# Mutating a nanobody against a Dyadobacter ester cyclase

Target, an ester cyclase from Dyadobacter (possibly a single domain): MENLNQQCAVGFIEDIWNMGRFEKLSNYLHADFRDHSLPKFCQNRFGLILYLKAVKKELRHHTSIEELTCEGELVVIRFSLLSSRRDSQQDEKSVVRGYRYLRMRENKIIDHWEMIQSIKPCAPSDASLALAS

Starting nanobody, numbered sequentially along the chain: QVQLQESGGGLVQAGGSLRLSCAASGTTFLYKLMGWYRQAPGKEREFVATIFLTGNPDYADSVKGRFTISRDNAKNTVYLQMNSLKPEDTAVYYCAVSLTGTIDSDSANSYWGQGTQVTVSS

Backbone model:
């Protein structure tokens, strides 16, 4: 049987971060959810939506899960995030690499921390493979 | 690399206004936080204002009601509208940006401009 915390964490990345299906937010986030990587005024579930909408207005982006570790109530995702600006004619892209730490409760995410490891420009030939319009 | 270009400084009479601009170039990044700090001669650099990606501002008490920060995410640019200027506002104004929720001189994810001089004469 697959780990329910793992399924929740993967769904959070795919449905919320990658696809912007915010109507599914309560499937993944606990009511008391707090994103510790955001300012205090927008750490709850609604604050995360406002943040992601602001990002998606300006950027096309896609998160790939490079590695996922699930131990007890903690899920750690090592990720890469490919992004480009929607208004750019130069097809410039960058890759953010880092970790998302997720504390789980009742098989939903109750806490999120983001740690950025690196941000690097992409070669144009590599960047064309990952981004959806 | 991230490059920050401030503009809009200058000499102005007390009671006057100036508008500072700072454009971030050379990157596809969206900064969570953009802001302004200032340093008068012989003093430490002090916080003036910041604005989060969603448009929510924060101000130092000494400038509340006189200064307005705004940002244009499409242009990756932050602005500081300074009204009712006083001689004590005289300083070099520095643009700063952060990929995180804080601006910190020691953070690898924070970047600083070279500064623009604002001089307010009585």
């Amino acid at each position: 049987m697959e780990n329910l915390n793992q399924q929740c964490a993967v769904g959070f990345i795919e449905d919320i971060w990658n696809m912007g299906r915010f109507e599914k937010l309560s499937n993944y986030l606990h009511a008391d959810f707090r994103d510790h990587s955001l300012p205090k005024f927008c750490q709850n579930r609604f604050g995360l939506i406002l943040y992601l909408k602001a990002v998606k207005k300006e950027l096309r982006h896609h998160t790939s899960i490079e590695e996922l570790t699930c131990e007890g109530e903690l899920v750690v995702i090592r990720f890469s995030l490919l992004s480009s600006r929607r208004d750019s004619q130069q097809d410039e892209k960058s890759v953010v690499r880092g970790y998302r730490y997720l504390r789980m409760r009742e098989n939903k995410i109750i806490d999120h921390w983001e740690m950025i490891q690196s941000i690097k420009p992409c070669a144009p030939s590599d960047a064309s493979l990952a981004l959806a319009s | 690399q991230v490059q920050l270009q401030e503009s809009g400084g200058g000499l102005v009479q007390a009671g006057g206004s100036l508008r500072l601009s700072c454009a971030a170039s050379g990157t596809t990044f969206l900064y969570k936080l953009m802001g302004w700090y200032r340093q008068a001669p012989g003093k430490e650099r002090e916080f003036v204002a910041t604005i989060f990606l969603t448009g929510n501002p924060d101000y130092a008490d000494s400038v509340k009601g006189r200064f307005t920060i705004s940002r244009d995410n499409a242009k990756n640019t932050v602005y500081l509208q300074m009204n009712s200027l006083k001689p004590e506002d005289t300083a070099v104004y520095y643009c700063a940006v952060s990929l995180t929720g804080t601006i910190d001189s020691d953070s690898a994810n924070s970047y600083w401009g070279q500064g623009t001089q604002v001089t307010v004469s009585s």

All structures and outcomes here were computed by prediction, and none was measured in an assay.

## Around the target's E114 and F41

The first step, K32L+L99G, was predicted to diminish binding sharply. In CDR1, K32 had rested against target Y51 and formed a salt bridge with E114, which leucine cannot do. L99, in CDR3, had no consistent contact. The mutant could not be placed reliably on the target, and the two effects could not be separated.

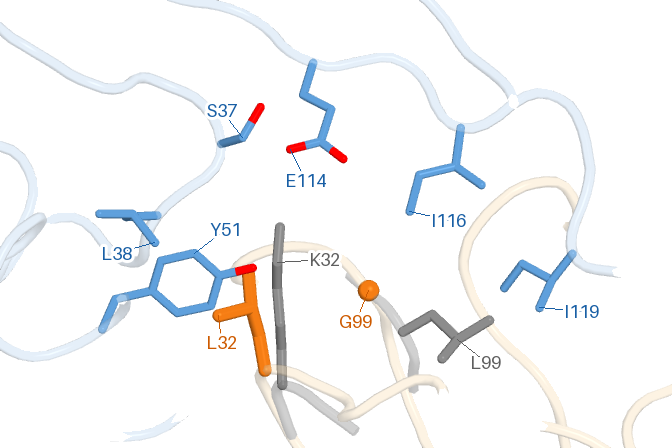
K32L+L99G near target Y51, E114 and I116, with old side chains gray, new ones orange and target residues blue. The close-ups each come from a single predicted structure, whose polar contacts are dashed; the discussion ignores those that don't recur across predictions.

N56V, in CDR2, outperformed the starting sequence in silico and became the parent sequence. Asparagine had made no lasting contact, whereas valine met target F41, a suitable partner for a nonpolar side chain. The pose also shifted: binder F29 reached target L59 and V96, and T28 gained a backbone hydrogen bond to R85. The benefit may therefore have extended beyond the local contact.

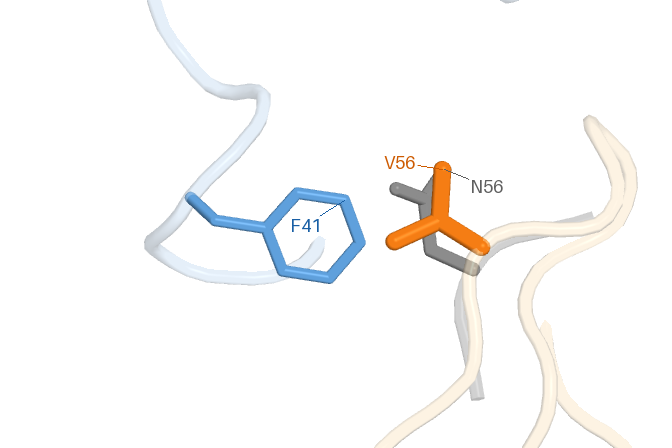
N56V beside target F41.

## CDR1 and the target loop around P39

F29H left predicted binding essentially unchanged and was not kept. Histidine lost target L59 but still lay against V96 and I119, and added a backbone hydrogen bond to R85. This CDR1 site apparently tolerated a more polar ring.

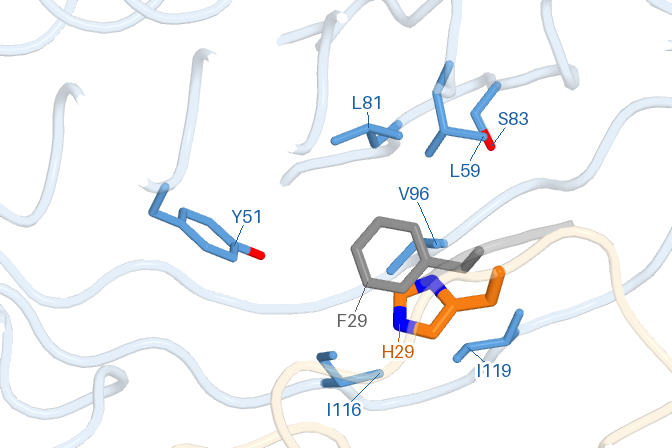
F29H among target L59, V96 and I119.

L33I+F52V underperformed in silico. In CDR2, F52 had spanned target L38, P39, F41, C42 and Y51, while the smaller valine reached only P39 and F41. In CDR1, isoleucine lost the contact L33 had made with P39. Either mutation could have been responsible.

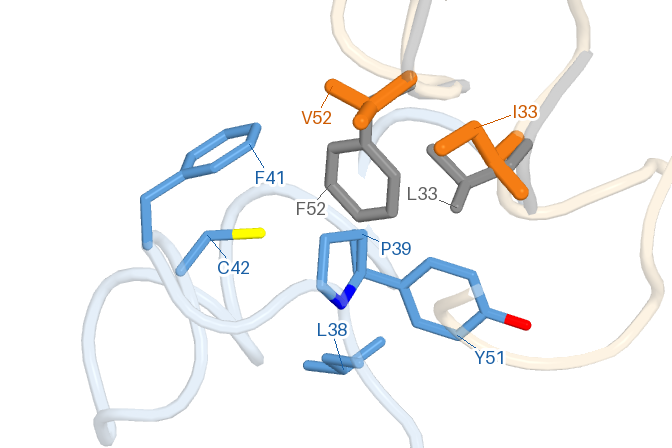
L33I+F52V near target L38, P39, F41, C42 and Y51.

A large drop in predicted binding followed L30Y+F52W. In CDR1, L30 had touched target E58 and L59; tyrosine kept L59, gave up E58, and reached V55 and Y51, hydrogen-bonding to the latter. Tryptophan retained only L38 and P39, and binder K32 lost target S37 and L38. The bulkier rings may have fitted poorly despite the new hydrogen bond.

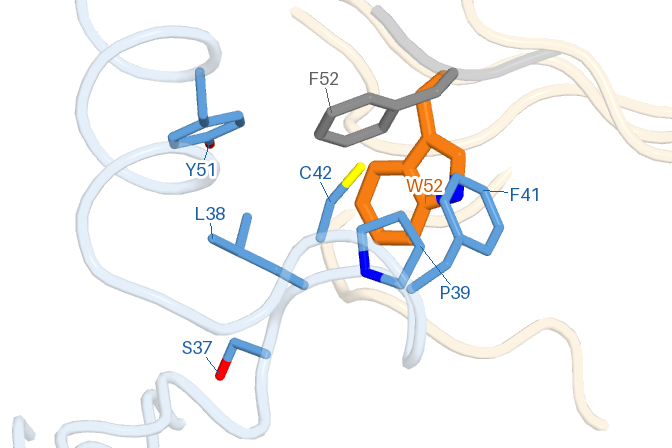
F52W near target L38, P39, F41 and Y51.

K32P was predicted to diminish binding severely. In the parent sequence, lysine lay along target S37, L38 and Y51 and paired with E114; proline kept only Y51. This single mutation supported a role for the long, positive side chain, although proline could also have distorted CDR1.

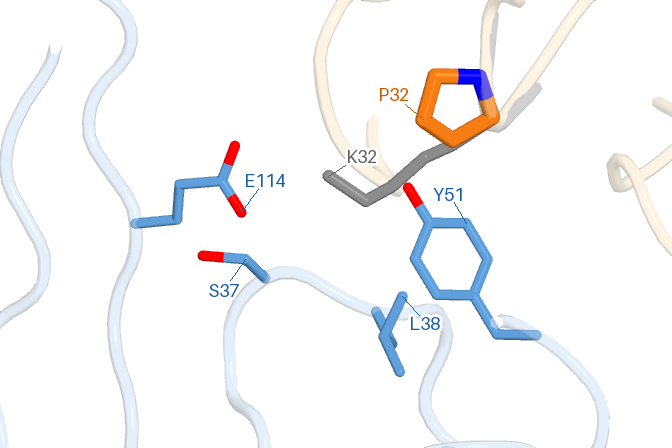
K32P with target S37, L38, Y51 and E114.

On its own, F52W underperformed the parent sequence in silico. Although larger than phenylalanine, tryptophan touched less of the target, keeping just P39 and F41. The loss was milder than with L30Y+F52W, suggesting that L30Y had carried its own cost in that pair.

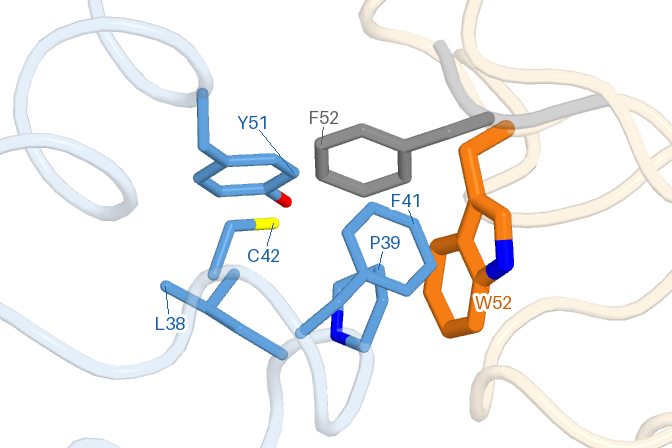
F52W beside target L38, P39, F41, C42 and Y51.

## CDR3 near the target's S37, and CDR2 near F41

T100S+S105P was predicted to boost binding, and both CDR3 mutations joined N56V in the parent sequence. Position 100 only grazed target S37 before and after, and position 105 made no consistent contact with either side chain. The contacts did not explain the gain. Proline may have stiffened the loop, but neither mutation was tested alone.

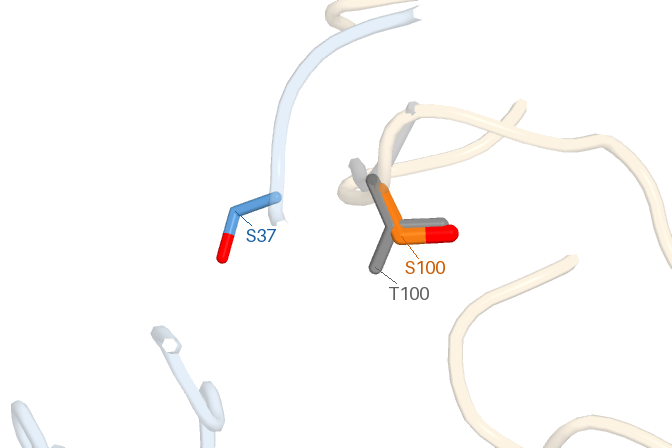
T100S beside target S37.

F52D performed about as well as the parent sequence in silico and was not adopted. Aspartate kept only target P39, abandoning most of a largely nonpolar patch. Elsewhere, binder K32 gained target P39 and T54 gained Y51, while F29 lost L59 and L53 lost V55. Rearrangement may have compensated, but the contacts did not clearly show why aspartate was tolerated when tryptophan was not.

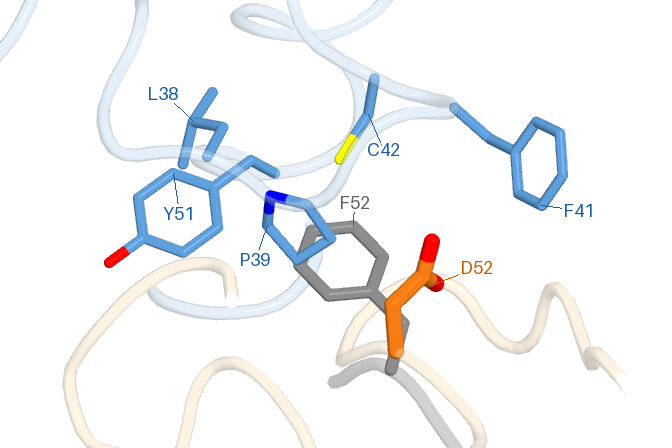
F52D near target L38, P39, F41, C42 and Y51.

V56F made no appreciable difference to predicted binding, so valine stayed. Both side chains rested on target F41, and the larger ring found no additional partner.

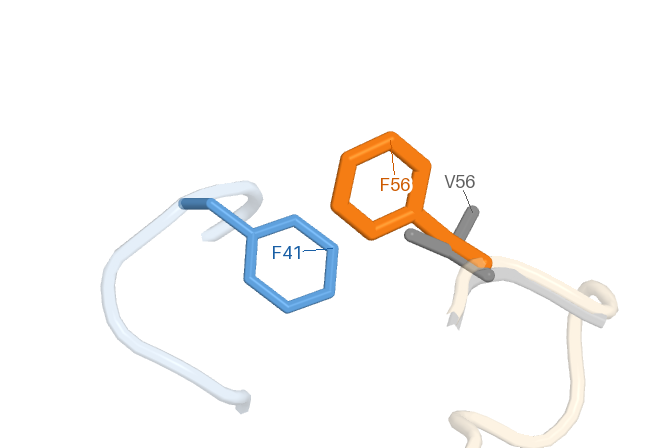
V56F beside target F41.

## Along the target's strands

K32D+L99I underperformed badly in silico. Aspartate hydrogen-bonded to target Y51 but lost S37, L38 and the salt bridge, reversing the charge near E114. L99 by now touched target I116 and I119, whereas isoleucine reached only I119. Binder F29 also lost target L59 and V96. Charge reversal was a plausible cause, though L99I may have contributed.

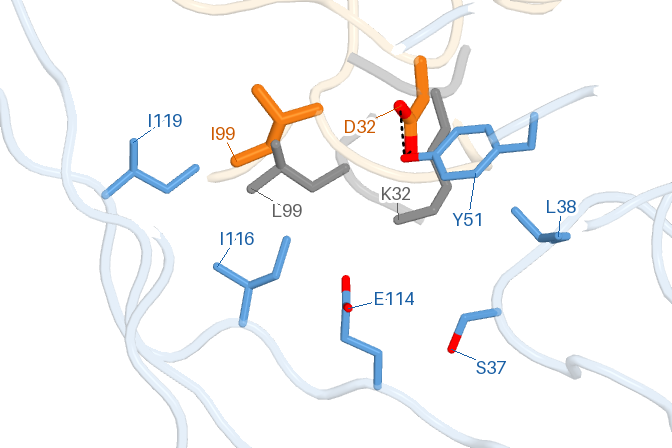
K32D+L99I near target Y51, E114, I116 and I119.

With T28I+F29L, predicted binding held steady and the parent sequence was retained. In CDR1, isoleucine spread over target residues 83–85 and 92–94 and kept the backbone hydrogen bond to R85, but lost threonine's hydrogen bond to S94. Leucine held target V96 and I119 while losing L59. Gains and losses may have cancelled.

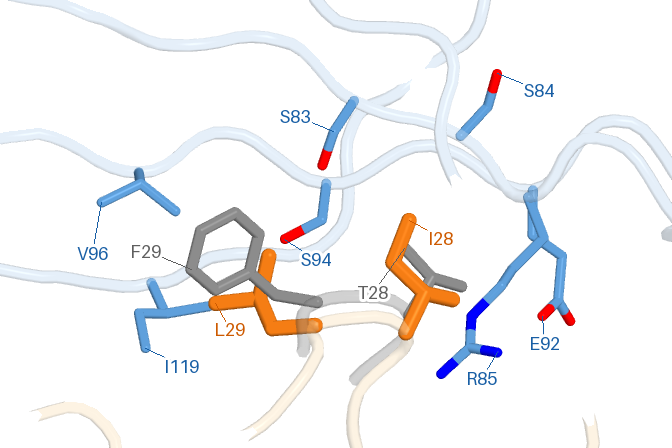
T28I+F29L near target R85, E92, S94, V96 and I119.

## CDR2 and CDR3 near the target's helix

V56N+P105S, which restored two starting residues, was predicted to diminish binding. Asparagine still touched target F41, position 105 remained without a consistent contact, and binder L53 lost target Y51. The outcome fitted the earlier preference for a nonpolar residue at 56, but did not isolate the role of P105.

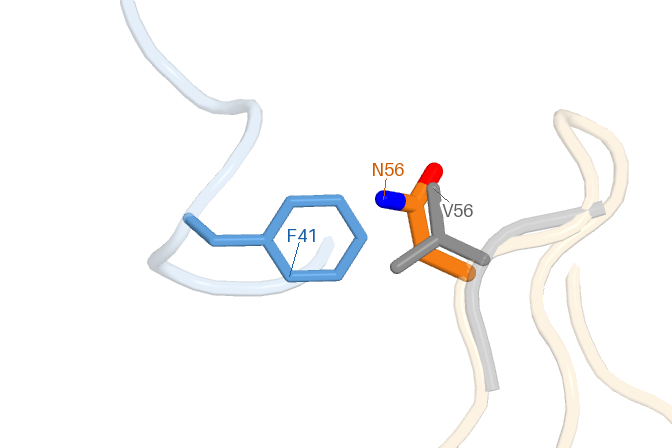
V56N beside target F41.

T54K, in CDR2, underperformed in silico. Threonine had rested on target L50, while lysine found no stable partner, and binder F29 and L30 both lost target L59. A long, charged side chain probably suited this nonpolar spot on the helix less well.

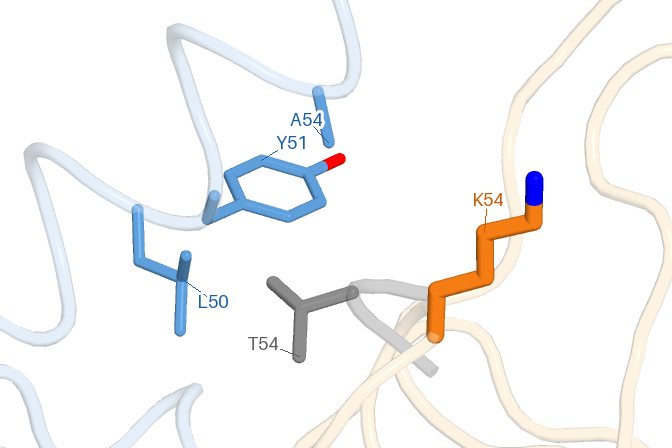
T54K near target L50, Y51 and A54.

V56I+S100P was predicted to diminish binding greatly. The nanobody adopted a different pose, in which isoleucine lacked valine's contact with target F41 and position 100 moved from the edge of S37 to L59. Proline may have reshaped CDR3, but neither mutation could be blamed individually.

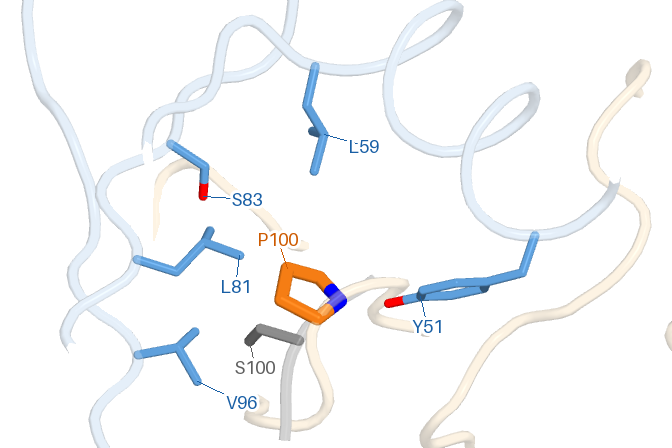
S100P near target Y51, L59 and V96, with the old binder overlaid on the new pose.

## What the target wants from a binder

The best design carried N56V+T100S+S105P. It far outperformed the starting nanobody in silico, with a confidently predicted interface.

Its sequence: QVQLQESGGGLVQAGGSLRLSCAASGTTFLYKLMGWYRQAPGKEREFVATIFLTGVPDYADSVKGRFTISRDNAKNTVYLQMNSLKPEDTAVYYCAVSLSGTIDPDSANSYWGQGTQVTVSS

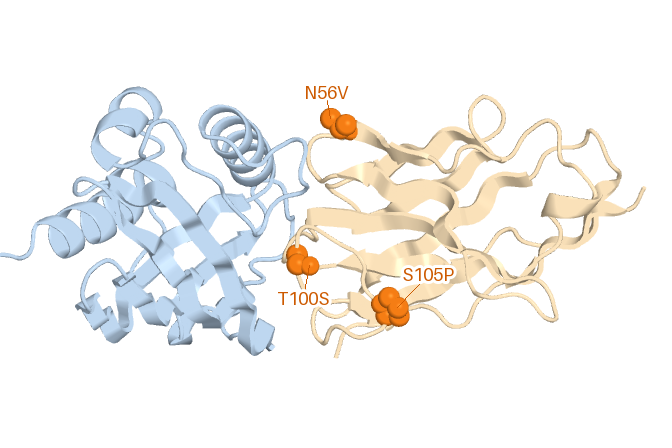
The final complex, with the target pale blue, the binder pale orange and side chains differing from the start as orange spheres.

The predictions favored lysine at binder position 32, lying across target S37, L38 and Y51 and pairing with E114. Every design that replaced it fared far worse, although only K32P was tested alone.

Nonpolar contacts surrounded it. The predictions favored valine or phenylalanine at binder position 56 against target F41, and the compact T54 against L50. Binder F52 covered the target's P39 loop, where tryptophan was disfavored but aspartate was tolerated. Binder position 29 accepted histidine, or leucine alongside T28I, against target V96 and I119.

Binder L30, L33, L53 and L99 supplied further packing. Backbone hydrogen bonds linked binder T28 and framework N73 to target R85, and binder G101 to target S37. In CDR3, S100 and P105 were favored as a pair.

The predictions argued against removing the positive charge at binder position 32, adding one at 54, enlarging 30 and 52 together, or combining I56 with P100. Extra bulk or a new hydrogen bond did not by itself ensure better predicted binding.